# Nanobody swaps against a glutathione S-transferase

The target is glutathione S-transferase from *Monoraphidium neglectum*.

Target sequence: MKLYTNPLSRGQIVSWYLLELGVQAEEVILDFKAGEQKAPGYTDKFPFGQVPALEDGDLRLFESGAILLYLAERFPEASGVTTTEQRALAAQWVLFANATLSPAVFLESQRETQMPKVLGPLDKVLAGRDYLEGGKFGVADVAVSTCLGYIQMFLPHMDLSTWPNVVAYIDRISERPSYKATFGSPEVMNMAKEMTEKKAAAKE

Starting nanobody, numbered sequentially along the chain: EVQLVESGGGLVQAGGSLRLFCAASGFTVSNYLMAWLRQAPGKRREWVALITNQGKILYADSVKDRFTISRDNAKNTVSLQMNSLKPEDTAIYFCARIGAGDNDLWGQGTQVTVSS

This is the structural model for those sequences.
């Protein structure tokens, strides 16, 4: 199994979930400065030239959300995703994270109107829950919490205190050792901070 | 049967040292993320140190440069060397296997008490 990735990419989401599953994959780090993600040796396998991408035997899979759902089904004892209903609920949250939550927060032109419409209901869902599905940490939490974690990386001055259950959820998930070893590592957080500071300086 | 058993806790004076051990049975420690966490009275459980299946090591800022996590694959153990101990290090210390299956796997914990 090979994971094509880069340290400051959505590939860290997949690295985190692999660690949660106790699954080993060969991590192939692409040099974006050298354009390796656009080179014919890569684009012959993955035509959109993006990471993360996964090879598992003859399977070639892109999209972080699709990779998460594949891994959950591929390793059902580790993921706890064993039924059609459990798979449907996992897909619901993965699609919610990538198609609903992410645009509501990170599309600046929509943030003021859309972010409260999404985080308000999410805050209510998280009331009295530690995790999104099944009373335990799972793939749904990986997808949703990494989307929320990008707020801390790229919008660090944003005040989320209006949504206390969302804040408590972020805090709870970010304390996982697997999170700190991958997606939330000091290396990733420092690279994100430097990128944000460079953008602020250039805008001047 | 999968199990984690911590040992090596006790009472020590400030500035002293202790070595904690975590013995695993029913699985191979080098295949998983292994971590030490601690819980002081009336406080939330906090992570202390971790070692990944790929050998990456991280420490909490409060213990960095004082604590050392190590893994002995031949003995199937994880250990925590704790130096320059402070009263605020007083806690129950837990060994954990993070992820893999329905729940994280925890030991029962070992008490560390640091007197001033």
């Amino acid at each position: 199994m090979k994971l094509y990735t880069n340290p400051l990419s959505r590939g860290q989401i997949v690295s985190w979930y692999l660690l949660e599953l106790g699954v080993q994959a060969e991590e192939v780090i692409l040099d974006f400065k050298a354009g390796e993600q656009k080179a014919p040796g890569y684009t012959d396998k993955f035509p959109f030239g993006q990471v993360p991408a996964l090879e598992d035997g003859d399977l070639r899979l892109f999209e972080s959300g699709a990779i998460l759902l594949y891994l959950a089904e591929r390793f059902p004892e580790a993921s706890g995703v064993t039924t059609t209903e459990q798979r449907a609920l996992a897909a619901q949250w993965v699609l919610f994270a990538n198609a609903t939550l992410s645009p509501a927060v990170f599309l600046e032109s929509q943030r003021e109107t859309q972010m409260p419409k999404v985080l308000g209901p999410l805050d209510k869902v998280l009331a009295g829950r530690d995790y999104l599905e099944g009373g335990k940490f799972g793939v749904a939490d990986v997808a949703v919490s990494t989307c929320l974690g990008y707020i801390q990386m790229f919008l660090p001055h944003m005040d989320l205190s209006t949504w206390p259950n969302v804040v408590a959820y972020i805090d709870r998930i970010s304390e996982r050792p697997s999170y700190k070893a991958t997606f939330g590592s000091p290396e990733v957080m420092n690279m994100a901070k430097e990128m944000t500071e460079k953008k602020a300086a250039a805008k001047e | 049967e999968v199990q984690l058993v911590e040992s090596g806790g006790g009472l020590v004076q400030a500035g002293g040292s202790l070595r904690l051990f975590c013995a695993a049975s029913g699985f191979t420690v080098s295949n998983y993320l292994m971590a030490w966490l601690r819980q002081a009275p009336g406080k939330r459980r906090e992570w202390v140190a971790l070692i990944t299946n790929q050998g990456k090591i991280l420490y909490a800022d409060s213990v960095k440069d004082r604590f050392t996590i190590s893994r002995d694959n031949a003995k199937n153990t994880v250990s925590l060397q704790m130096n320059s101990l402070k009263p605020e290090d007083t806690a129950i210390y837990f060994c954990a296997r993070i992820g893999a299956g329905d729940n994280d796997l925890w030991g029962q914990g070992t008490q560390v008490t640091v007197s001033s």

All structures and binding changes here are computed predictions, with nothing measured in the lab.

## Gly99 to Glu

Q: Is the Gly99 to Glu candidate predicted to be a weaker or stronger partner than the starting nanobody?

A: Weaker, it appears, so the start remains the incumbent, or best design so far. Gly99, in CDR3, grazes the target's Glu20 and Arg176. The candidate has no reliable pose, but a negative charge near Glu20 may be unwelcome.

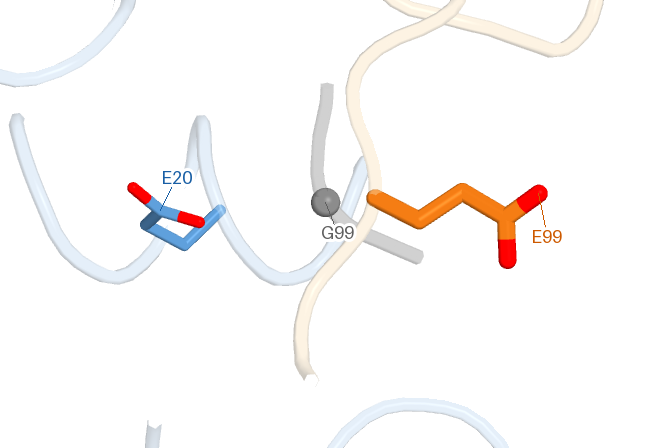
Gly99 to Glu beside target Glu20, with the old side chain gray, the new one orange and target residues blue. Here and below, any dashes link polar atoms that lie close in one sampled model; a bond that most other predictions lack is treated as absent in the text.

## Leu58 to Pro and Gly101 to Tyr

Q: Would Leu58 to Pro with Gly101 to Tyr be expected to mature affinity?

A: No, predicted affinity erodes. In the incumbent, CDR2's Leu58 rests on target Ala181 and Pro186, while CDR3's Gly101 forms a backbone-to-backbone hydrogen bond with target Ala78. The candidate cannot be placed confidently. Proline might distort the backbone or tyrosine crowd the interface, and the pair cannot separate these effects.

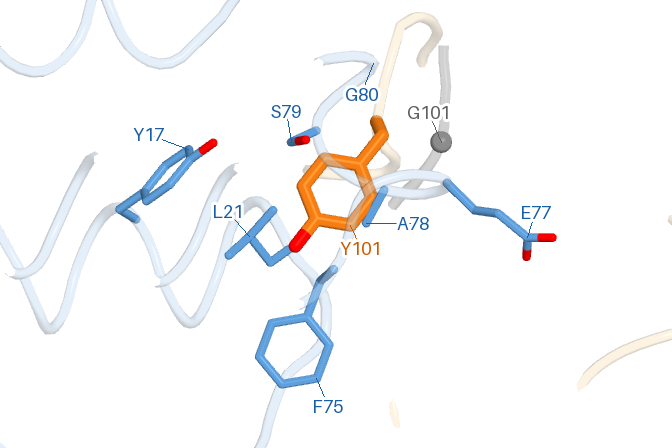
Gly101 to Tyr, overlaid on the earlier pose, near target Tyr17, Leu21, Ala78 and Ser79.

## Gly101 to Asp

Q: What is the expected binding outcome of Gly101 to Asp?

A: Likely impaired relative to the incumbent. No dependable pose shows what becomes of the bond to target Ala78. Glycine may suit this close backbone approach because it is small and flexible.

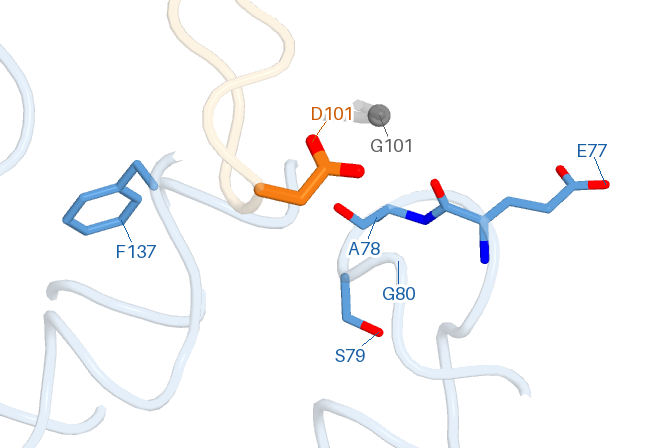
Gly101 to Asp, overlaid on the earlier pose, near target Glu77, Ala78 and Phe137.

## Leu33 to Met and Asn53 to Gln

Q: Imagine the incumbent with only Leu33 to Met and Asn53 to Gln. How would its affinity compare?

A: Lower, by prediction. CDR1's Leu33 sits against target Pro177 and Ser178, and CDR2's Asn53 against target Gln24. Both replacements keep the general chemistry but are longer and more flexible. Their placement is uncertain, and neither can be singled out here.

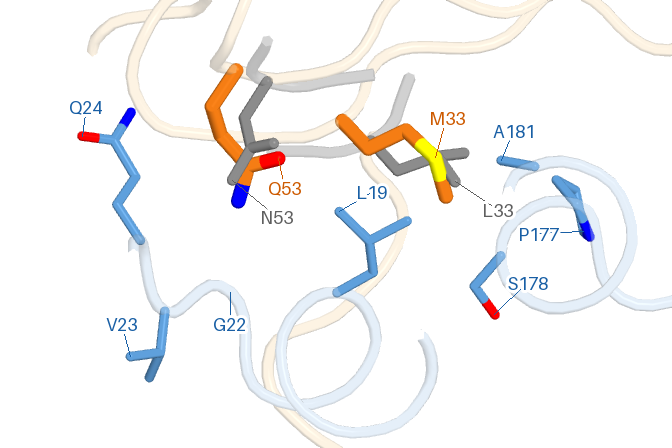
Leu33 to Met and Asn53 to Gln, with target Leu19, Gln24, Pro177 and Ser178.

## Leu33 to Met

Q: Does Leu33 to Met alone show enhanced predicted affinity?

A: No, diminished, and again the model settles on no pose. This swap therefore suffices for a setback without the Asn53 change. Branched leucine may fit against target Pro177 and Ser178 better than flexible methionine does.

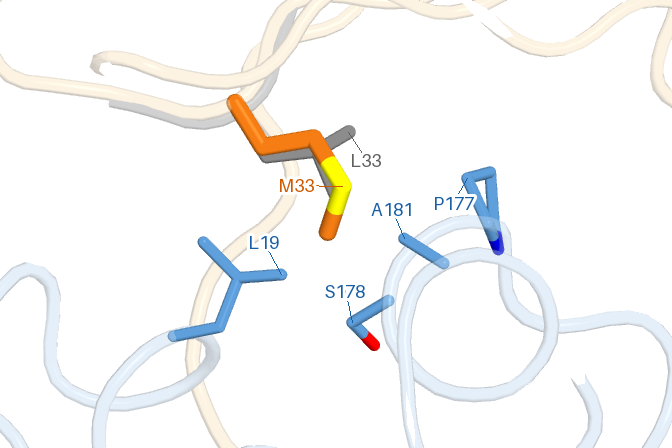
Leu33 to Met, overlaid on the earlier pose, near target Leu19, Pro177 and Ser178.

## Leu58 to Val

Q: Does Leu58 to Val make a weaker or stronger predicted partner?

A: Weaker, it appears. Valine keeps a hydrophobic group facing target Ala181 and Pro186 but has less reach. With no trustworthy pose, it is unclear why that matters in this background.

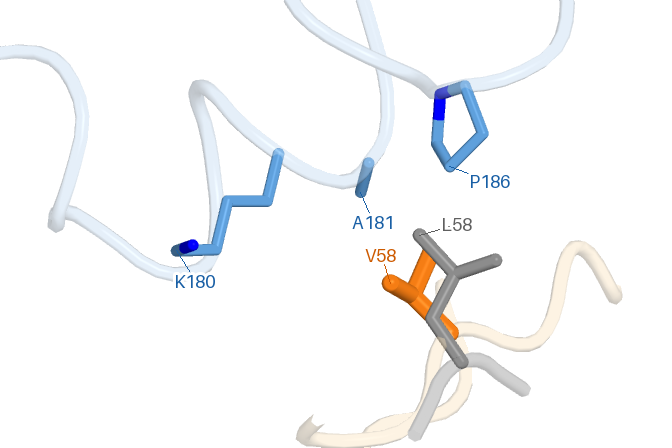
Leu58 to Val beside target Lys180, Ala181 and Pro186.

## Ser30 to Asp and Leu58 to Lys

Q: Would Ser30 to Asp with Leu58 to Lys count as affinity-maturing?

A: No, modelled affinity falls, and the docking is uncertain. CDR1's Ser30 only brushes target Gln24, whereas Leu58 covers nonpolar Ala181 and Pro186 on the target. Lysine seems a poor match for that patch, especially near target Lys180, though the aspartate could also contribute.

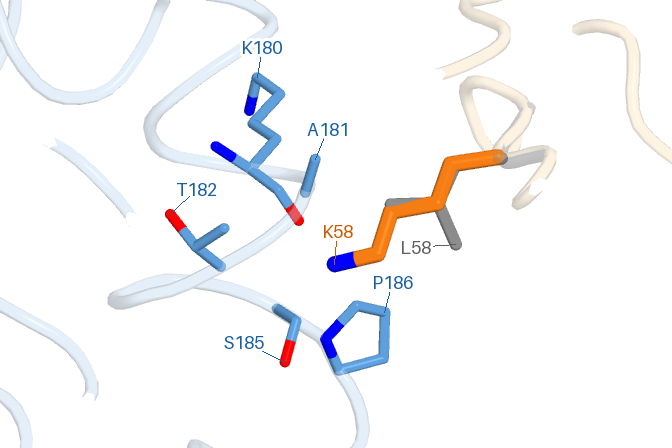
Leu58 to Lys, overlaid on the earlier pose, near target Lys180, Ala181 and Pro186.

## Ile98 to Leu and Gly99 to Pro

Q: What binding outcome is expected from Ile98 to Leu with Gly99 to Pro?

A: Likely impaired. CDR3's Ile98 leans on target Pro177, and Gly99 skims target Glu20 and Arg176. No convincing complex emerges. Proline's restriction of the loop backbone is a plausible cause, but neither swap is isolated.

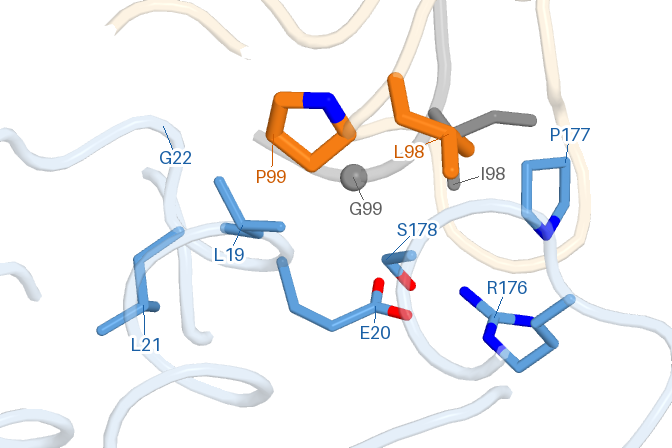
Ile98 to Leu and Gly99 to Pro, with target Glu20, Arg176 and Pro177.

## Leu33 to Met and Thr52 to Met

Q: Suppose the only swaps are Leu33 to Met and Thr52 to Met. How would affinity compare?

A: It is predicted to be lower, with the binding mode unresolved. In the incumbent, Leu33 meets target Pro177 and Ser178, and CDR2's Thr52 meets target Leu19. Met33 already fares poorly alone, so all this shows of Met52 is that it offers no rescue.

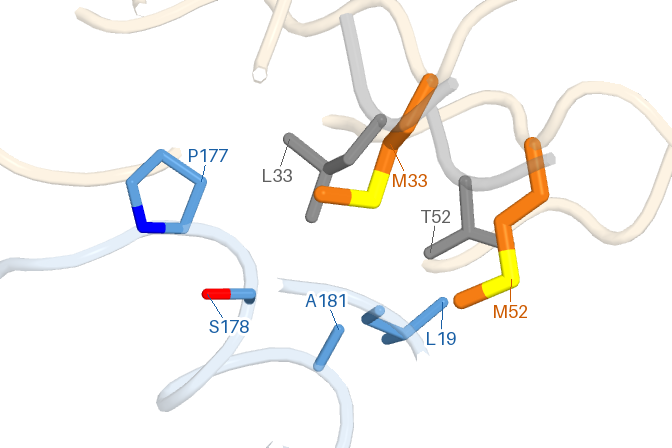
Leu33 to Met and Thr52 to Met, with target Leu19, Pro177 and Ser178.

## Ile98 to Arg

Q: Is predicted affinity enhanced by Ile98 to Arg?

A: No, diminished. Isoleucine offers a nonpolar surface to the ring of target Pro177. Arginine would bring a long, positive side chain near target Arg176, a possible mismatch that the unreliable pose cannot confirm.

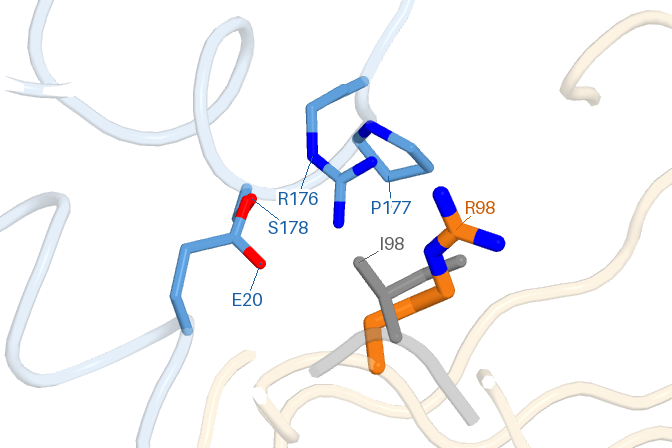
Ile98 to Arg beside target Glu20, Arg176 and Pro177.

## Ala35 to Trp

Q: Is the Ala35 to Trp candidate predicted to be a weaker or stronger partner?

A: Apparently neither, and the incumbent stays. CDR1's Ala35 touches target Pro177, and tryptophan extends this to Ser178 and Ala181. The pose shifts: framework Leu37 reaches target Pro177, Trp47 reaches target Ala181, and Arg44 forms a salt bridge with target Glu175. However, the binder's Leu33 loses Pro177 and Ser178, and its Leu50 loses Pro177. The gains and losses seem to cancel.

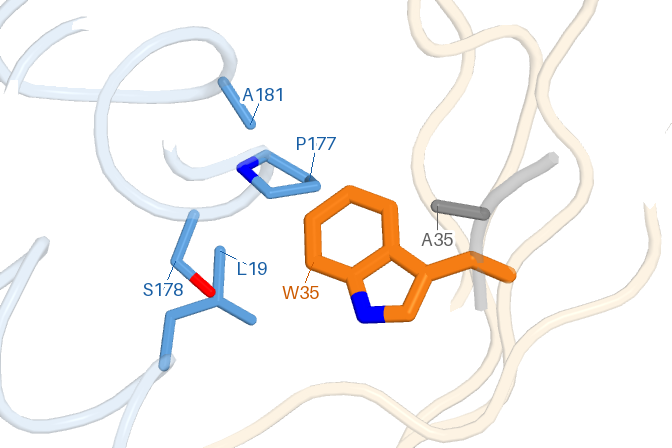
Ala35 to Trp beside target Pro177, Ser178 and Ala181.

## Ala100 to Met

Q: Would Ala100 to Met be considered affinity-maturing?

A: Yes, predicted affinity rises greatly, and this candidate becomes the incumbent. CDR3's Ala100 offers a backbone-to-backbone hydrogen bond with target Glu20. Methionine keeps it, adds further hydrogen bonding to Glu20, and nestles among target Tyr17, Glu20, Leu21, Ser79, Phe137 and Gly138. Its long, pliable side chain probably fills a partly hydrophobic pocket that alanine cannot reach.

Elsewhere, binder Lys56 gains a salt bridge with target Glu187, and Asn103 bonds to the backbone of target Leu21. These gains appear to outweigh losing the binder's Ala35 contact with Pro177, its Gly101 bond to Ala78 and its Asp102 salt bridge with Lys136.

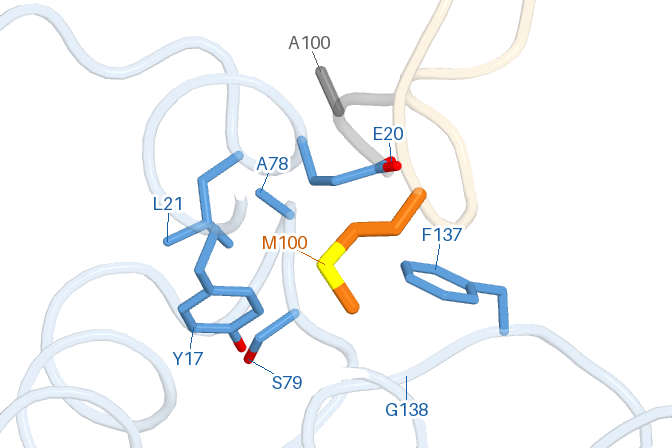
Ala100 to Met, with the old binder overlaid on the new pose, among target Tyr17, Glu20, Leu21, Ser79 and Phe137.

## Gly99 to Leu

Q: What is the expected binding outcome of adding Gly99 to Leu?

A: Likely improved, so it joins Met100 in the incumbent. Like glycine, leucine only grazes target Glu20 and Arg176, though it also skims Leu19, Leu21 and Gly22. Binder Asn31 gains a hydrogen bond to target Gln24 and Asp102 regains target Lys136, while Asn103 loses its bond to target Leu21. Such light contact hardly explains the gain. Leucine may steady the loop without glutamate's charge or proline's constraint, although those were tried before Met100 was present.

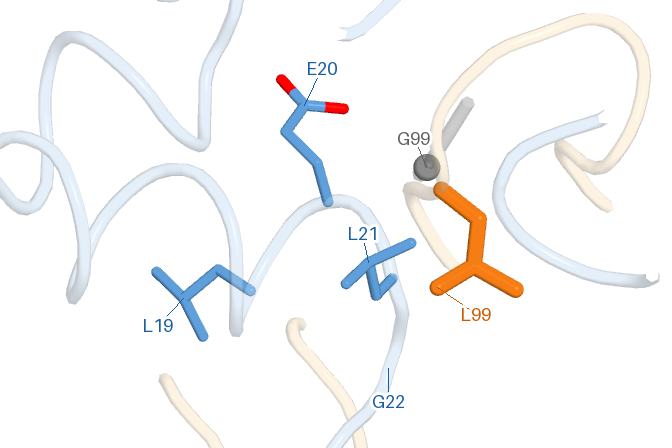
Gly99 to Leu beside target Leu19, Glu20, Leu21 and Gly22.

## Tyr32 to Asp

Q: Imagine the incumbent differing only by Tyr32 to Asp. How would its affinity compare?

A: Lower, the model predicts, so tyrosine stays. CDR1's Tyr32 lies against target Gly22, which aspartate hardly reaches, and binder Asn31 loses its hydrogen bond to target Gln24. A broad ring probably covers the exposed backbone at glycine better than a short, charged group.

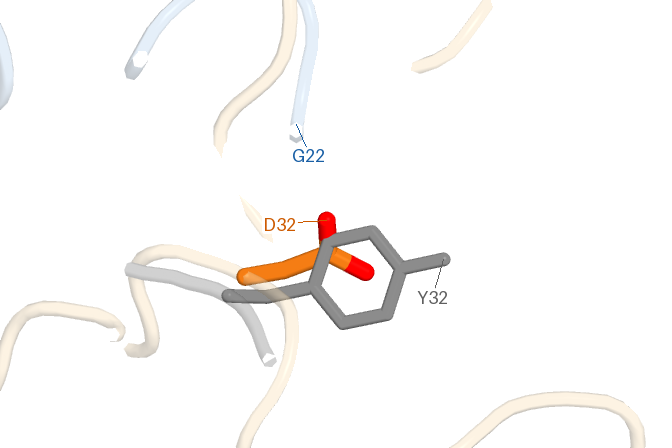
Tyr32 to Asp beside target Gly22.

## Leu58 to Val and Ile98 to Leu

Q: Does Leu58 to Val with Ile98 to Leu show enhanced affinity over the incumbent?

A: Yes, greatly enhanced in the prediction, and both swaps are carried forward. Position 58 moves from target Lys180 and Pro186 to Ala181 and Pro186, while Leu98 keeps isoleucine's contact with target Pro177. Binder Trp47 gains Pro177, and Leu50 loses Ala181. Hydrogen bonding to target Gln24 passes from Ser30 and the Asn31 side chain to the Asn31 backbone.

These modest changes do not clearly explain so large a gain, and neither swap can take sole credit. Val58 alone hurts the starting design, so its value seems to depend on the accompanying residues.

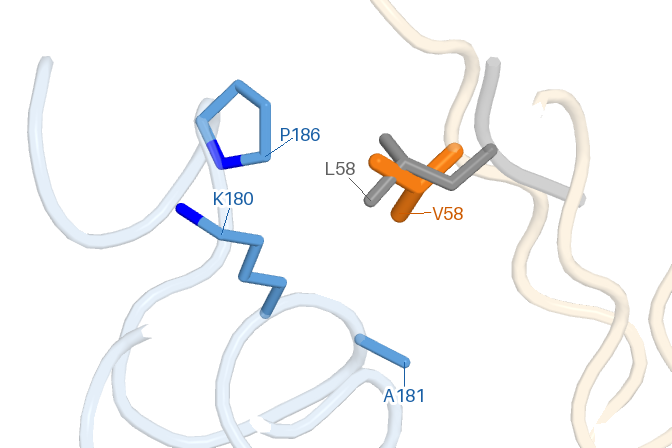
Leu58 to Val beside target Lys180, Ala181 and Pro186.

## Asn53 to Phe

Q: Does Asn53 to Phe make a weaker or stronger predicted partner?

A: Weaker, it appears, and the incumbent stands. Asn53 hydrogen-bonds to target Gln24, whereas phenylalanine simply presses against Gln24 and Leu19. The binder also loses Asn31's backbone bond to Gln24, Leu33's contact with Leu19 and Gln54's contact with Glu27. New hydrogen bonds from Lys56 to target Ser185 and the Ala181 backbone apparently fail to compensate. This edge seems to favor a small polar partner.

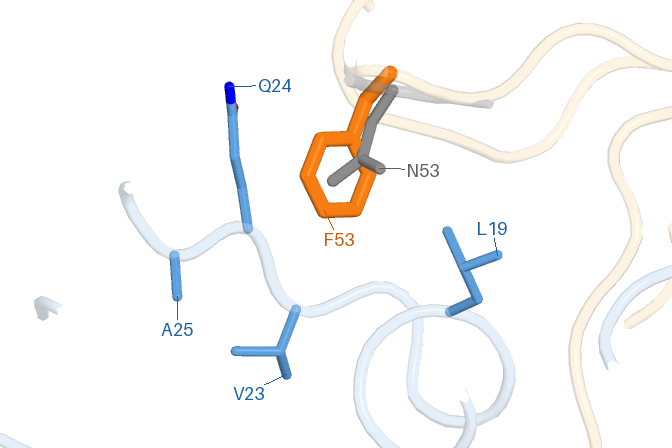
Asn53 to Phe beside target Leu19, Val23, Gln24 and Ala25.

## The final design

The overall best carries Leu58 to Val, Ile98 to Leu, Gly99 to Leu and Ala100 to Met. It is predicted to bind far better than the start, with a confidently modelled interface.

Final sequence: EVQLVESGGGLVQAGGSLRLFCAASGFTVSNYLMAWLRQAPGKRREWVALITNQGKIVYADSVKDRFTISRDNAKNTVSLQMNSLKPEDTAIYFCARLLMGDNDLWGQGTQVTVSS

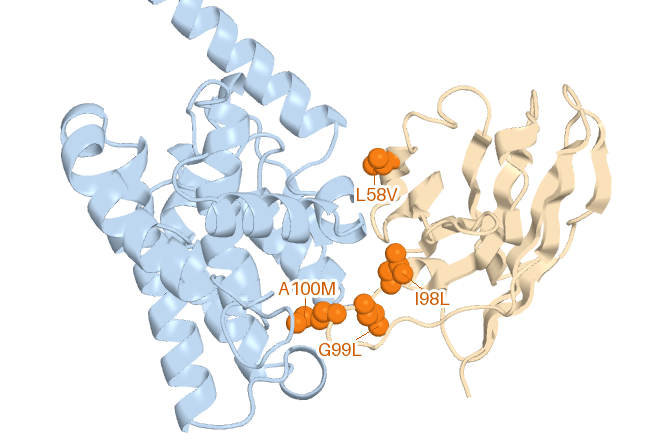
The final complex, with the target pale blue, the binder pale orange and the side chains that differ from the start as orange spheres.

## What this target wants

The predictions favor a long hydrophobic side chain at binder position 100, with methionine reaching among target Tyr17, Leu21 and Phe137 while its backbone bonds to Glu20. Leucine suits neighboring position 99. They also favor nonpolar cover for target Pro177, from Leu33, Trp47, Leu50 and Leu98, and for Ala181 and Pro186, from Val58, which helps only in combination.

Around these patches, the favored design keeps Tyr32 over target Gly22, Thr52 against Leu19, and Asp102 paired with Lys136. Its Asn31, Asn53 and Gln54 supply hydrogen bonds to target Gln24 and Ala25.

The predictions discourage aspartate at binder position 32, methionine at 33 and phenylalanine at 53. In the starting background they also disfavor Arg98, Glu99, Asp101 and the pairs containing proline or Lys58, while extra bulk at 35 only trades one set of contacts for another.